# Mutating an antibody Fv against a Lactobacillaceae minor capsid protein

The target is a minor capsid protein from Lactobacillaceae, or possibly one domain of it.

Target sequence: MDLDVQLCNFIRGLGGDAANCGLGFVPANGQLSLQMDPGSKATQTYFNGNQDMAMNFELSLNSDSYKTARDTLNPIADALTNLEELNSADGSFDFDHIEIAGMPFNQLIDNIGNVYWITNFIAYVTKNN

Starting Fv: VH: EVKLVESGGGLVKPGGSLKLSCAASGFTISKYVMSWVRQTPEKRLEWVVSIYLLGDTSYLDSVKGRFTVSRDNARNILYLQMTSLRSEDTAMYFCARVGGPYTGNFTGMDVWGAGTSVTVSS VL: DVLMTQTPLSLPVSLGDQASISCRSSQTLQLSPGNNLLDWFLQKPGQSPKLLIYKASNRASGVPDRFSGSGSGTDFTLKISRVEAEDLGVYYCFQTRSVLWTFGGGTKLEIK

Modelled complex:
Amino acid sequence: MDLDVQLCNFIRGLGGDAANCGLGFVPANGQLSLQMDPGSKATQTYFNGNQDMAMNFELSLNSDSYKTARDTLNPIADALTNLEELNSADGSFDFDHIEIAGMPFNQLIDNIGNVYWITNFIAYVTKNN
Amino acid sequence: EVKLVESGGGLVKPGGSLKLSCAASGFTISKYVMSWVRQTPEKRLEWVVSIYLLGDTSYLDSVKGRFTVSRDNARNILYLQMTSLRSEDTAMYFCARVGGPYTGNFTGMDVWGAGTSVTVSS
Amino acid sequence: DVLMTQTPLSLPVSLGDQASISCRSSQTLQLSPGNNLLDWFLQKPGQSPKLLIYKASNRASGVPDRFSGSGSGTDFTLKISRVEAEDLGVYYCFQTRSVLWTFGGGTKLEIK
Repeated sequence: MDLDVQLCNFIRGLGGDAANCGLGFVPANGQLSLQMDPGSKATQTYFNGNQDMAMNFELSLNSDSYKTARDTLNPIADALTNLEELNSADGSFDFDHIEIAGMPFNQLIDNIGNVYWITNFIAYVTKNN
Repeated sequence: EVKLVESGGGLVKPGGSLKLSCAASGFTISKYVMSWVRQTPEKRLEWVVSIYLLGDTSYLDSVKGRFTVSRDNARNILYLQMTSLRSEDTAMYFCARVGGPYTGNFTGMDVWGAGTSVTVSS
Repeated sequence: DVLMTQTPLSLPVSLGDQASISCRSSQTLQLSPGNNLLDWFLQKPGQSPKLLIYKASNRASGVPDRFSGSGSGTDFTLKISRVEAEDLGVYYCFQTRSVLWTFGGGTKLEIK
């Protein structure tokens, strides 16, 4: 299922700091990365074998600046929540919508003092089997 | 039919200005990253500028500060305002649509116009 | 800037031959595992460029399966299994991994 690739492509298409969004890596300083989290699950399985899925994602920005985090992540969060259409390259999913609960980002500091700003969101799709 | 048509090219002296237009039909330009690409007389292709979904822009360094991309979403037209033109800006200028995750499966430039010629000469 | 080097500059072939064109980048074009931001274009005489391959190995719509792309990181190859007359022209590789997008210098595929 190419959902993560298509979401990353959409984010990169927003421009500005989003244009260098990576996929599946911990971001280096000044970089943004998208990752699919464990805990994605089927919410319904249909008779034909298709499944409604809640897919958990994490968008991470490596920066020590709150202003950079706000100015980078808020426009992305707004664009994601307004996203109505996202096409699969191989027909593996049909896109429904994205939800972001609460504030669009939270701070995380790792064991060696790197600062990350994290947006968690859920993509609701139908997985085509 | 998806189509891009450039216009506004011509002959101009060094230091002059031109404004190129790219009329799009069959799709909505605000749903795509849009680009200008030029081809020099030596047949070298050179990306010039992109305008992204939210209006942010990226420019080739040699044109930054001299060229300005803009779009009129109501008229479905992409523009390239060129100022302080130099002889090295002589090229065929193409408008291109970047195939995107929003409405397509591609990240390449999947639709091109036929181009408009710009000649900068004394 | 990401430098894109194509070889050969000119590739003379007979119809029905296999052709192979190389593109090398000065920096990795890998966005993530299995995702390399390298595209291939064909420009036929008097025409604008046309997308053949995107993300190193994916054929664009309407592109015959005799075209194939491969490679990752910094080294990429376009292959044509059986050259036809309609395949003649100049091939360009192109990267979007950097925000400053760059083309290769081109490879002219022509009849011997």

The site combines a helical stretch from Val5 to Leu14, the loop that follows it, and a second patch from Ala79 to Ala89. Nothing here is measured: every structure and every effect is a prediction.

Numbering runs sequentially along each chain. Antibody residues are labelled VH or VL, and all others belong to the target. Each step mutates the baseline, the best design up to that point, and is compared with it.

## VH Leu53Tyr and VL Thr96Ser

With VH Leu53Tyr in CDR-H2 and VL Thr96Ser in CDR-L3, predicted affinity rises, and the pair enters the baseline. VH Tyr53 retains the leucine's packing and backbone hydrogen bond with Gly13 but gives up Phe10 and Leu14. VL Ser96, like the threonine, bonds to Arg12 through its backbone. Elsewhere, VH Thr103 gains contacts with Glu85 and Asn87, while VH Val33 leaves Gly13 and VH Asp56 leaves Gly16. The benefit may therefore be indirect, and neither mutation can be credited alone.

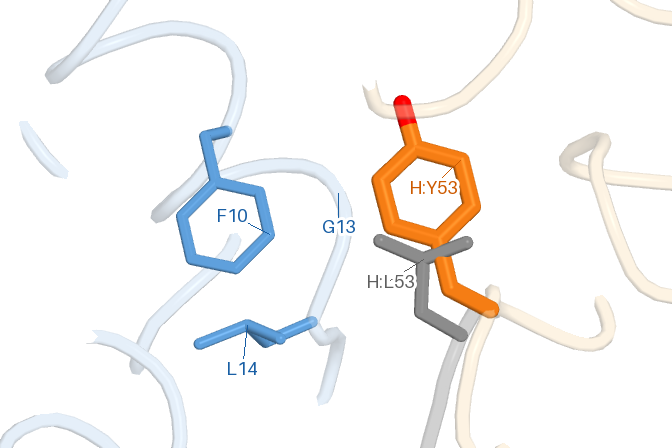
VH Leu53Tyr beside Phe10, Gly13 and Leu14, with the old side chain gray, the new one orange and target residues blue. Dashes in these pictures mark polar contacts in a single prediction; the text counts only contacts that most of the models share.

## VH Leu54Glu and VL Asn35His

Combining VH Leu54Glu (CDR-H2) with VL Asn35His (CDR-L1) makes predicted affinity fall sharply, and the complex cannot be modelled with confidence. VH Leu54 rests against Leu14 in the baseline, whereas VL Asn35 only grazes Val5. A charge in that hydrophobic leucine pairing is a plausible cause, although the histidine may contribute.

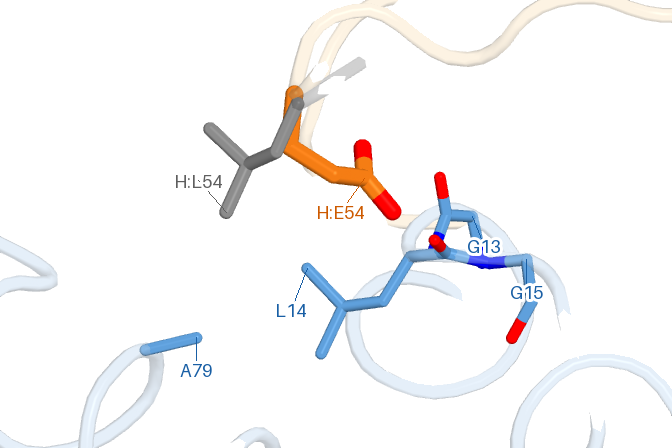
VH Leu54Glu, overlaid on the baseline pose, near Gly13, Leu14, Gly15 and Ala79.

## VH Tyr52Leu

On its own, VH Tyr52Leu in CDR-H2 causes a large fall in predicted affinity and leaves no reliable pose. The tyrosine covers Gly13, Leu14, Gly15 and Ala19 at the end of the helix. Glycines expose the backbone, and a flat ring probably lies against it better than a branched leucine can.

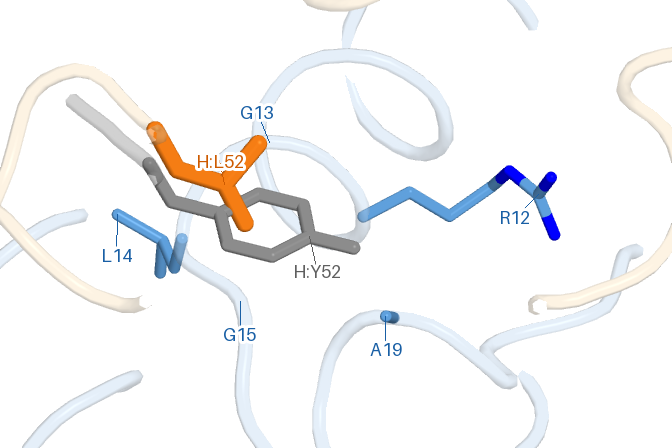
VH Tyr52Leu with Gly13, Leu14, Gly15 and Ala19.

## VH Ser58Gly and VH Asn105Tyr

Predicted affinity holds steady when VH Ser58Gly (CDR-H2) accompanies VH Asn105Tyr (CDR-H3), so the baseline stands. The serine's faint contact with Gly16 disappears, and the tyrosine sits against Ala89 as the asparagine did. VH Lys31 gains a salt bridge to Glu85 and packing on the helix increases, but VH Thr103 loses Glu85 and Asn87. These changes may cancel.

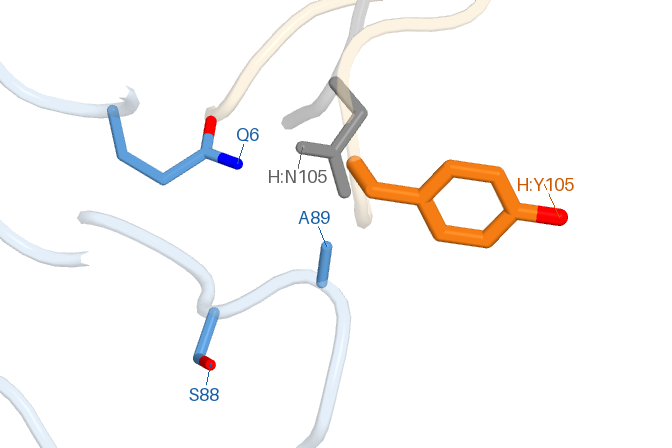
VH Asn105Tyr near Gln6, Ser88 and Ala89.

## VH Thr103Arg and VL Arg97Lys

VH Thr103Arg in CDR-H3, together with VL Arg97Lys in CDR-L3, lowers predicted affinity and is discarded. VH Arg103 adds packing on Leu83 but forms no salt bridge with Glu85, and of the threonine's hydrogen bonds to Asn87 it keeps only the one between backbones. VL Lys97 preserves the backbone bond to Arg12 but lacks the arginine's bond to Asn20. Either loss could matter.

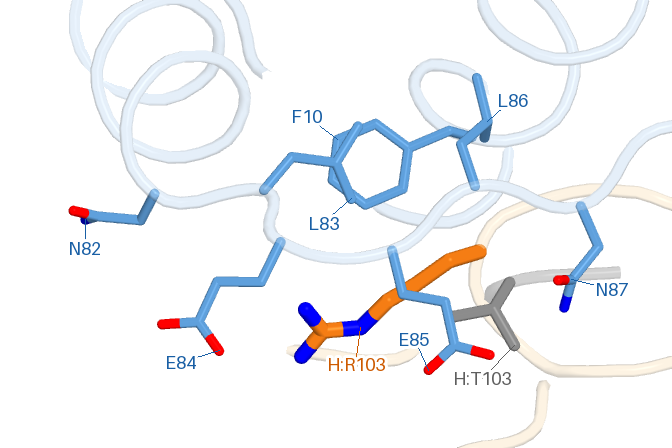
VH Thr103Arg beside Leu83, Glu85 and Asn87.

## VL Leu37Asp

The CDR-L1 mutation VL Leu37Asp leaves predicted affinity about level and is not kept. Where the leucine only brushes Arg12, the aspartate forms a salt bridge, but VL Arg97 loses its backbone bond to the same residue. One polar interaction seems to have been traded for another.

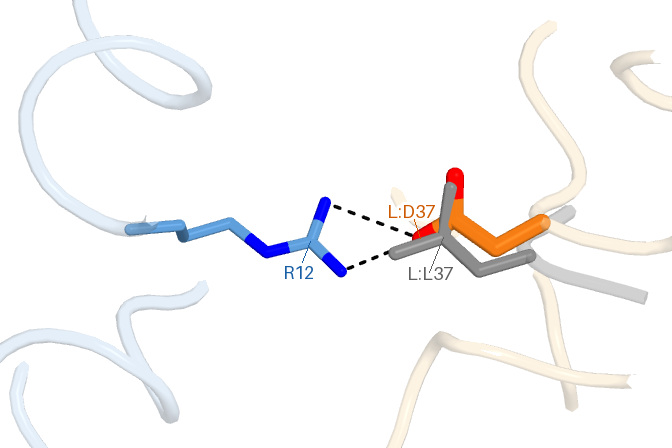
VL Leu37Asp and Arg12.

## VH Thr103Leu and VH Gly104Gln

Pairing VH Thr103Leu with VH Gly104Gln in CDR-H3 has little effect on predicted affinity, and the baseline remains. The leucine loses the threonine's hold on Glu85 and Asn87, and position 104 swaps a marginal contact with Gln6 for one with Asn87. VH Tyr53 also loses its bond to Gly13. The contacts do not explain why these losses cost so little.

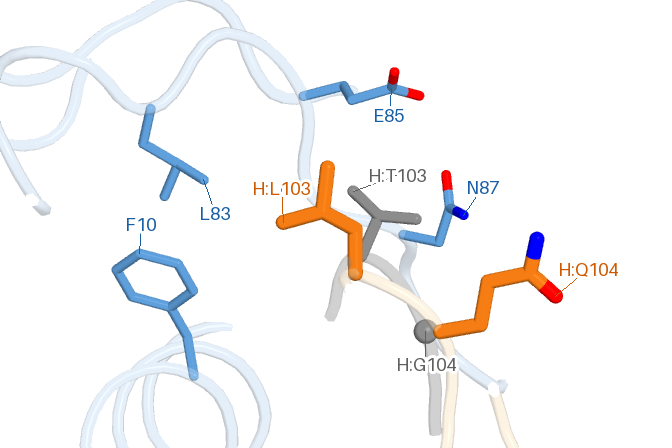
VH Thr103Leu and VH Gly104Gln near Phe10, Leu83, Glu85 and Asn87.

## VL Arg97Glu

Reversing a CDR-L3 charge with VL Arg97Glu makes predicted affinity fall, and the arginine stays. The glutamate removes a positive charge close to Arg12 and keeps the backbone bond to it, yet forms no salt bridge and loses the bond to Asn20. Charge complementarity alone appears to be a poor guide here.

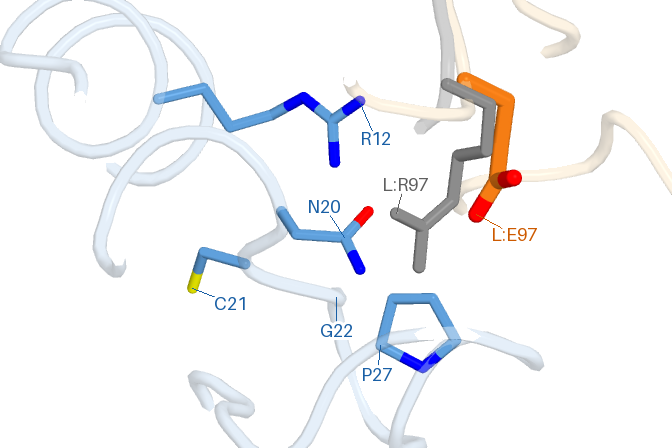
VL Arg97Glu with Arg12, Asn20 and Gly22.

## VH Asp56Glu

After VH Asp56Glu in CDR-H2, predicted affinity is essentially unchanged, and the mutation is set aside. Both acids lie against Gly15, so the extra methylene apparently finds nothing new.

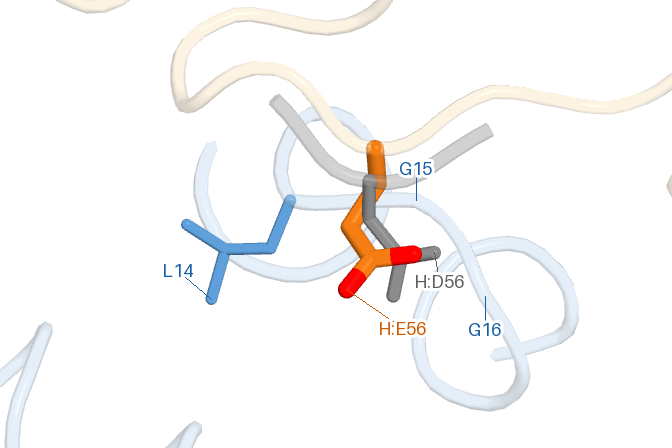
VH Asp56Glu beside Leu14, Gly15 and Gly16.

## VH Ser58Arg

Predicted affinity falls with VH Ser58Arg, also in CDR-H2, so the serine is retained. The arginine turns a slight touch on Gly16 into a hydrogen bond to its backbone. That gain does not account for the result, though restraining a long, charged side chain may cost more than the bond returns.

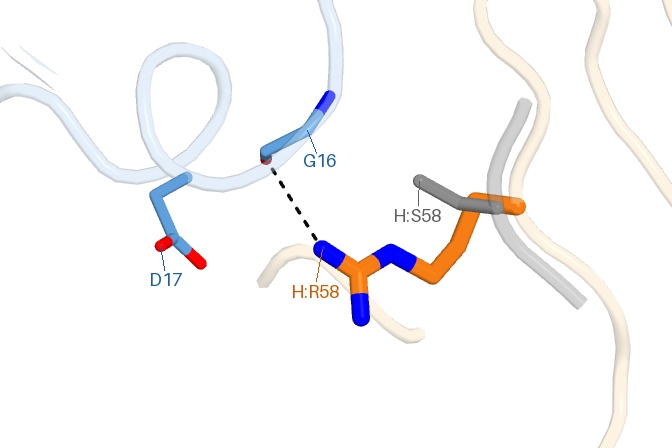
VH Ser58Arg near Gly16 and Asp17.

## VH Thr103Phe

VH Thr103Phe in CDR-H3 raises predicted affinity and joins the baseline. The phenylalanine keeps the packing on Glu85 and the bond between its backbone and that of Asn87, while shedding the threonine's other bond to Asn87. With no new partner, the gain may come from a broad ring covering the nonpolar stem of Glu85 more fully.

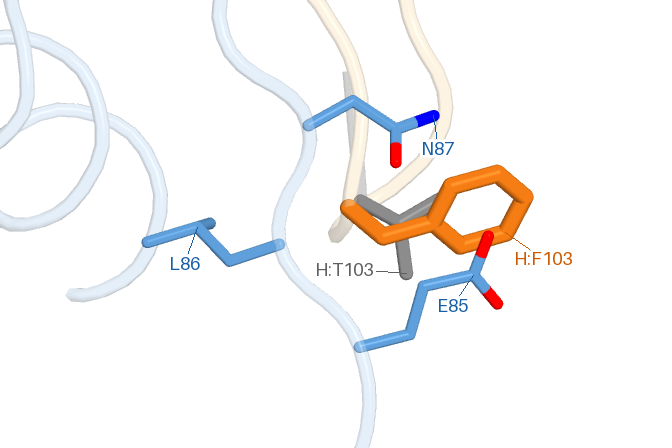
VH Thr103Phe with Glu85, Leu86 and Asn87.

## VH Asn105Asp and VL Arg97Tyr

When VH Asn105Asp (CDR-H3) is combined with VL Arg97Tyr (CDR-L3), predicted affinity rises, and both are carried forward. The aspartate keeps Ala89 and adds packing and a hydrogen bond with Gln6. The tyrosine maintains the backbone bond to Arg12 without placing a like charge beside it. Nearby, VL Val99 exchanges packing on Ala19 for a backbone bond to Asn20, VL Asn35 settles against Val5, and VL Ser32 leaves Leu23. The two contributions cannot be separated.

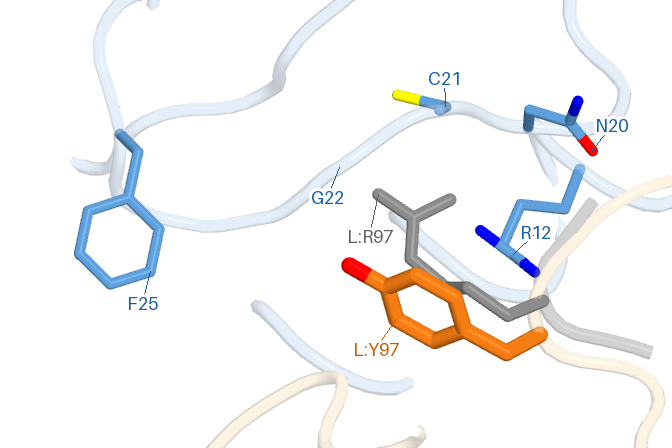
VL Arg97Tyr near Arg12, Asn20, Gly22 and Phe25.

## VL Ser98Met

With VL Ser98Met in CDR-L3, predicted affinity rises, giving a new baseline. The serine scarcely reaches Arg12 and Asn20, whereas the methionine packs against Asn20. Its longer, flexible side chain probably fills space that the serine leaves open.

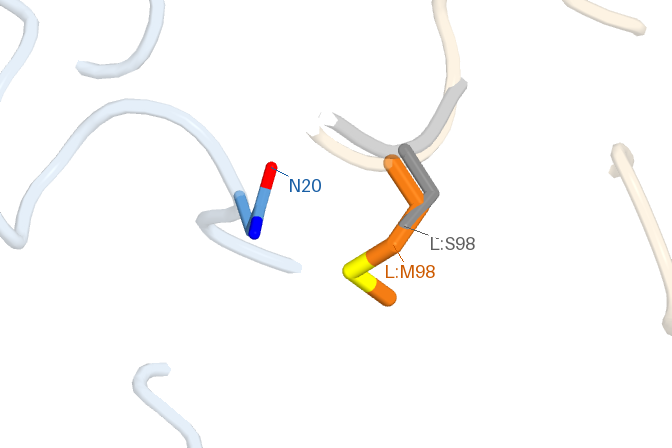
VL Ser98Met beside Asn20.

## VH Asp105Glu and VL Ser96Ala

VH Asp105Glu (CDR-H3) and VL Ser96Ala (CDR-L3) together bring a fall in predicted affinity and are dropped. The glutamate still meets Ala89 but loses both the packing and the hydrogen bond with Gln6. The alanine retains the backbone bond to Arg12. This points toward the longer acid as the cause, without clearing the alanine.

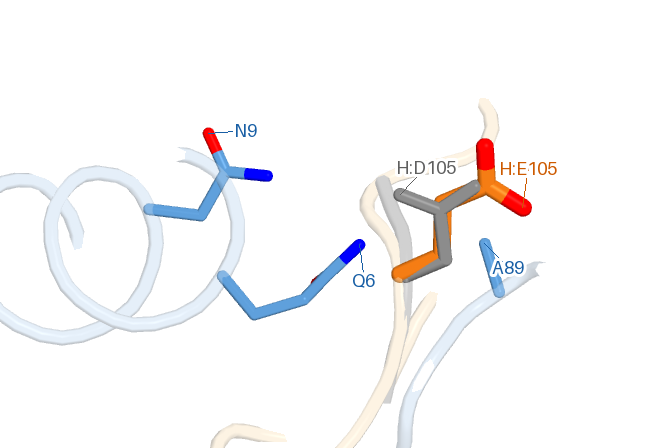
VH Asp105Glu with Gln6, Asn9 and Ala89.

## VH Asp56Trp and VL Tyr97Asp

Introducing VH Asp56Trp in CDR-H2 and VL Tyr97Asp in CDR-L3 makes predicted affinity fall steeply, with no dependable model of the complex. In the baseline, these positions contact Gly15 and Arg12 respectively. The bulky indole may crowd the glycine loop, and the aspartate may share the drawback of the earlier glutamate at VL 97. Either or both could be responsible.

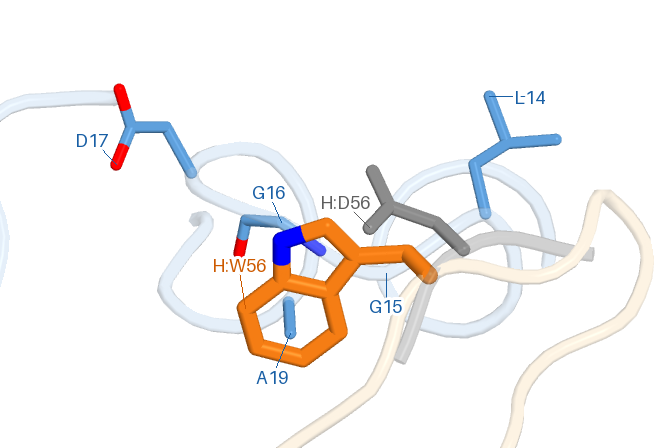
VH Asp56Trp near Gly15, Gly16, Asp17 and Ala19.

## VH Phe103Tyr and VH Gly104Ser

The CDR-H3 pair VH Phe103Tyr and VH Gly104Ser leaves predicted affinity much as it was and is not adopted. The tyrosine reproduces the phenylalanine's contacts, and the serine bonds to Asn87 where the glycine merely skims Gln6. VH Asp105 gains a bond to Asn9 and VL Tyr97 reaches Pro27, but VH Tyr52 loses Ala19, perhaps offsetting the gains.

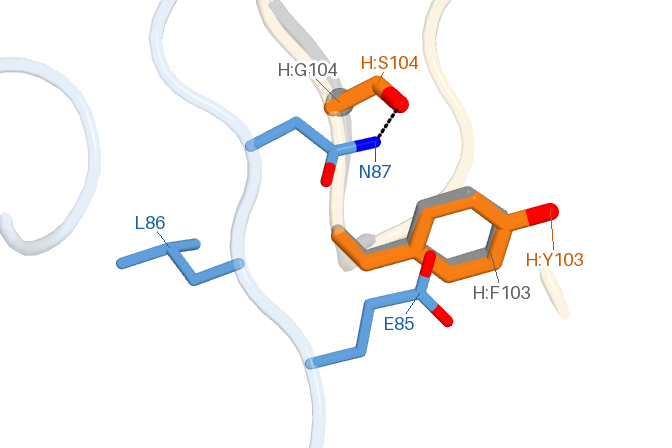
VH Phe103Tyr and VH Gly104Ser with Glu85, Leu86 and Asn87.

## The resulting design

The best design carries VH Leu53Tyr, Thr103Phe and Asn105Asp, with VL Thr96Ser, Arg97Tyr and Ser98Met. Its predicted affinity is far above that of the starting Fv, and its interface is modelled with confidence.

Final Fv: VH: EVKLVESGGGLVKPGGSLKLSCAASGFTISKYVMSWVRQTPEKRLEWVVSIYYLGDTSYLDSVKGRFTVSRDNARNILYLQMTSLRSEDTAMYFCARVGGPYFGDFTGMDVWGAGTSVTVSS VL: DVLMTQTPLSLPVSLGDQASISCRSSQTLQLSPGNNLLDWFLQKPGQSPKLLIYKASNRASGVPDRFSGSGSGTDFTLKISRVEAEDLGVYYCFQSYMVLWTFGGGTKLEIK

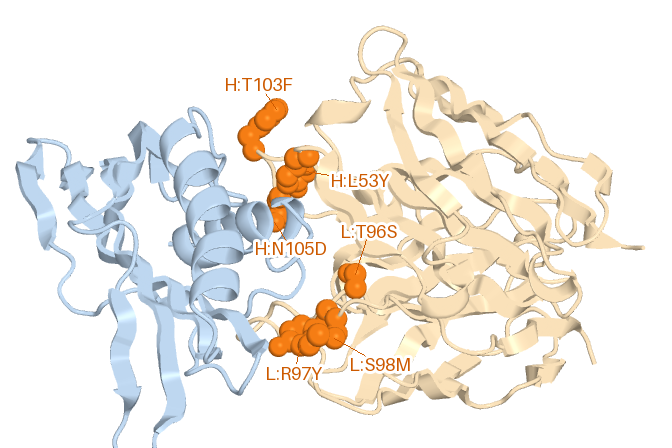
The final complex, with the target pale blue, the Fv pale orange and the mutated side chains as orange spheres.

## What the target wants from a binder

Over the helix end, the predictions favor an aromatic ring at VH Tyr52, with VH Tyr53 bonded to the Gly13 backbone and hydrophobic VH Leu54 against Leu14. In CDR-H3, they favor an aromatic side chain at VH 103 against Glu85 and probably the short aspartate at VH 105 for Gln6. VH Tyr102, never varied, covers Phe10 and Leu83.

In the light chain, the backbones of VL 96 and 97 hold Arg12, and the best design has an uncharged ring at VL 97. The longer, nonpolar VL Met98 is favored against Asn20. VL Leu31, also unvaried, spans Cys8, Arg12, Gly22 and Leu23.

The predictions argue against leucine at VH 52, arginine at VH 58 and an acid at VL 97. Paired mutations also cast doubt on a charge at VH 54 or 103, tryptophan at VH 56 and glutamate at VH 105. An added salt bridge or hydrogen bond does not by itself ensure higher predicted affinity at this site.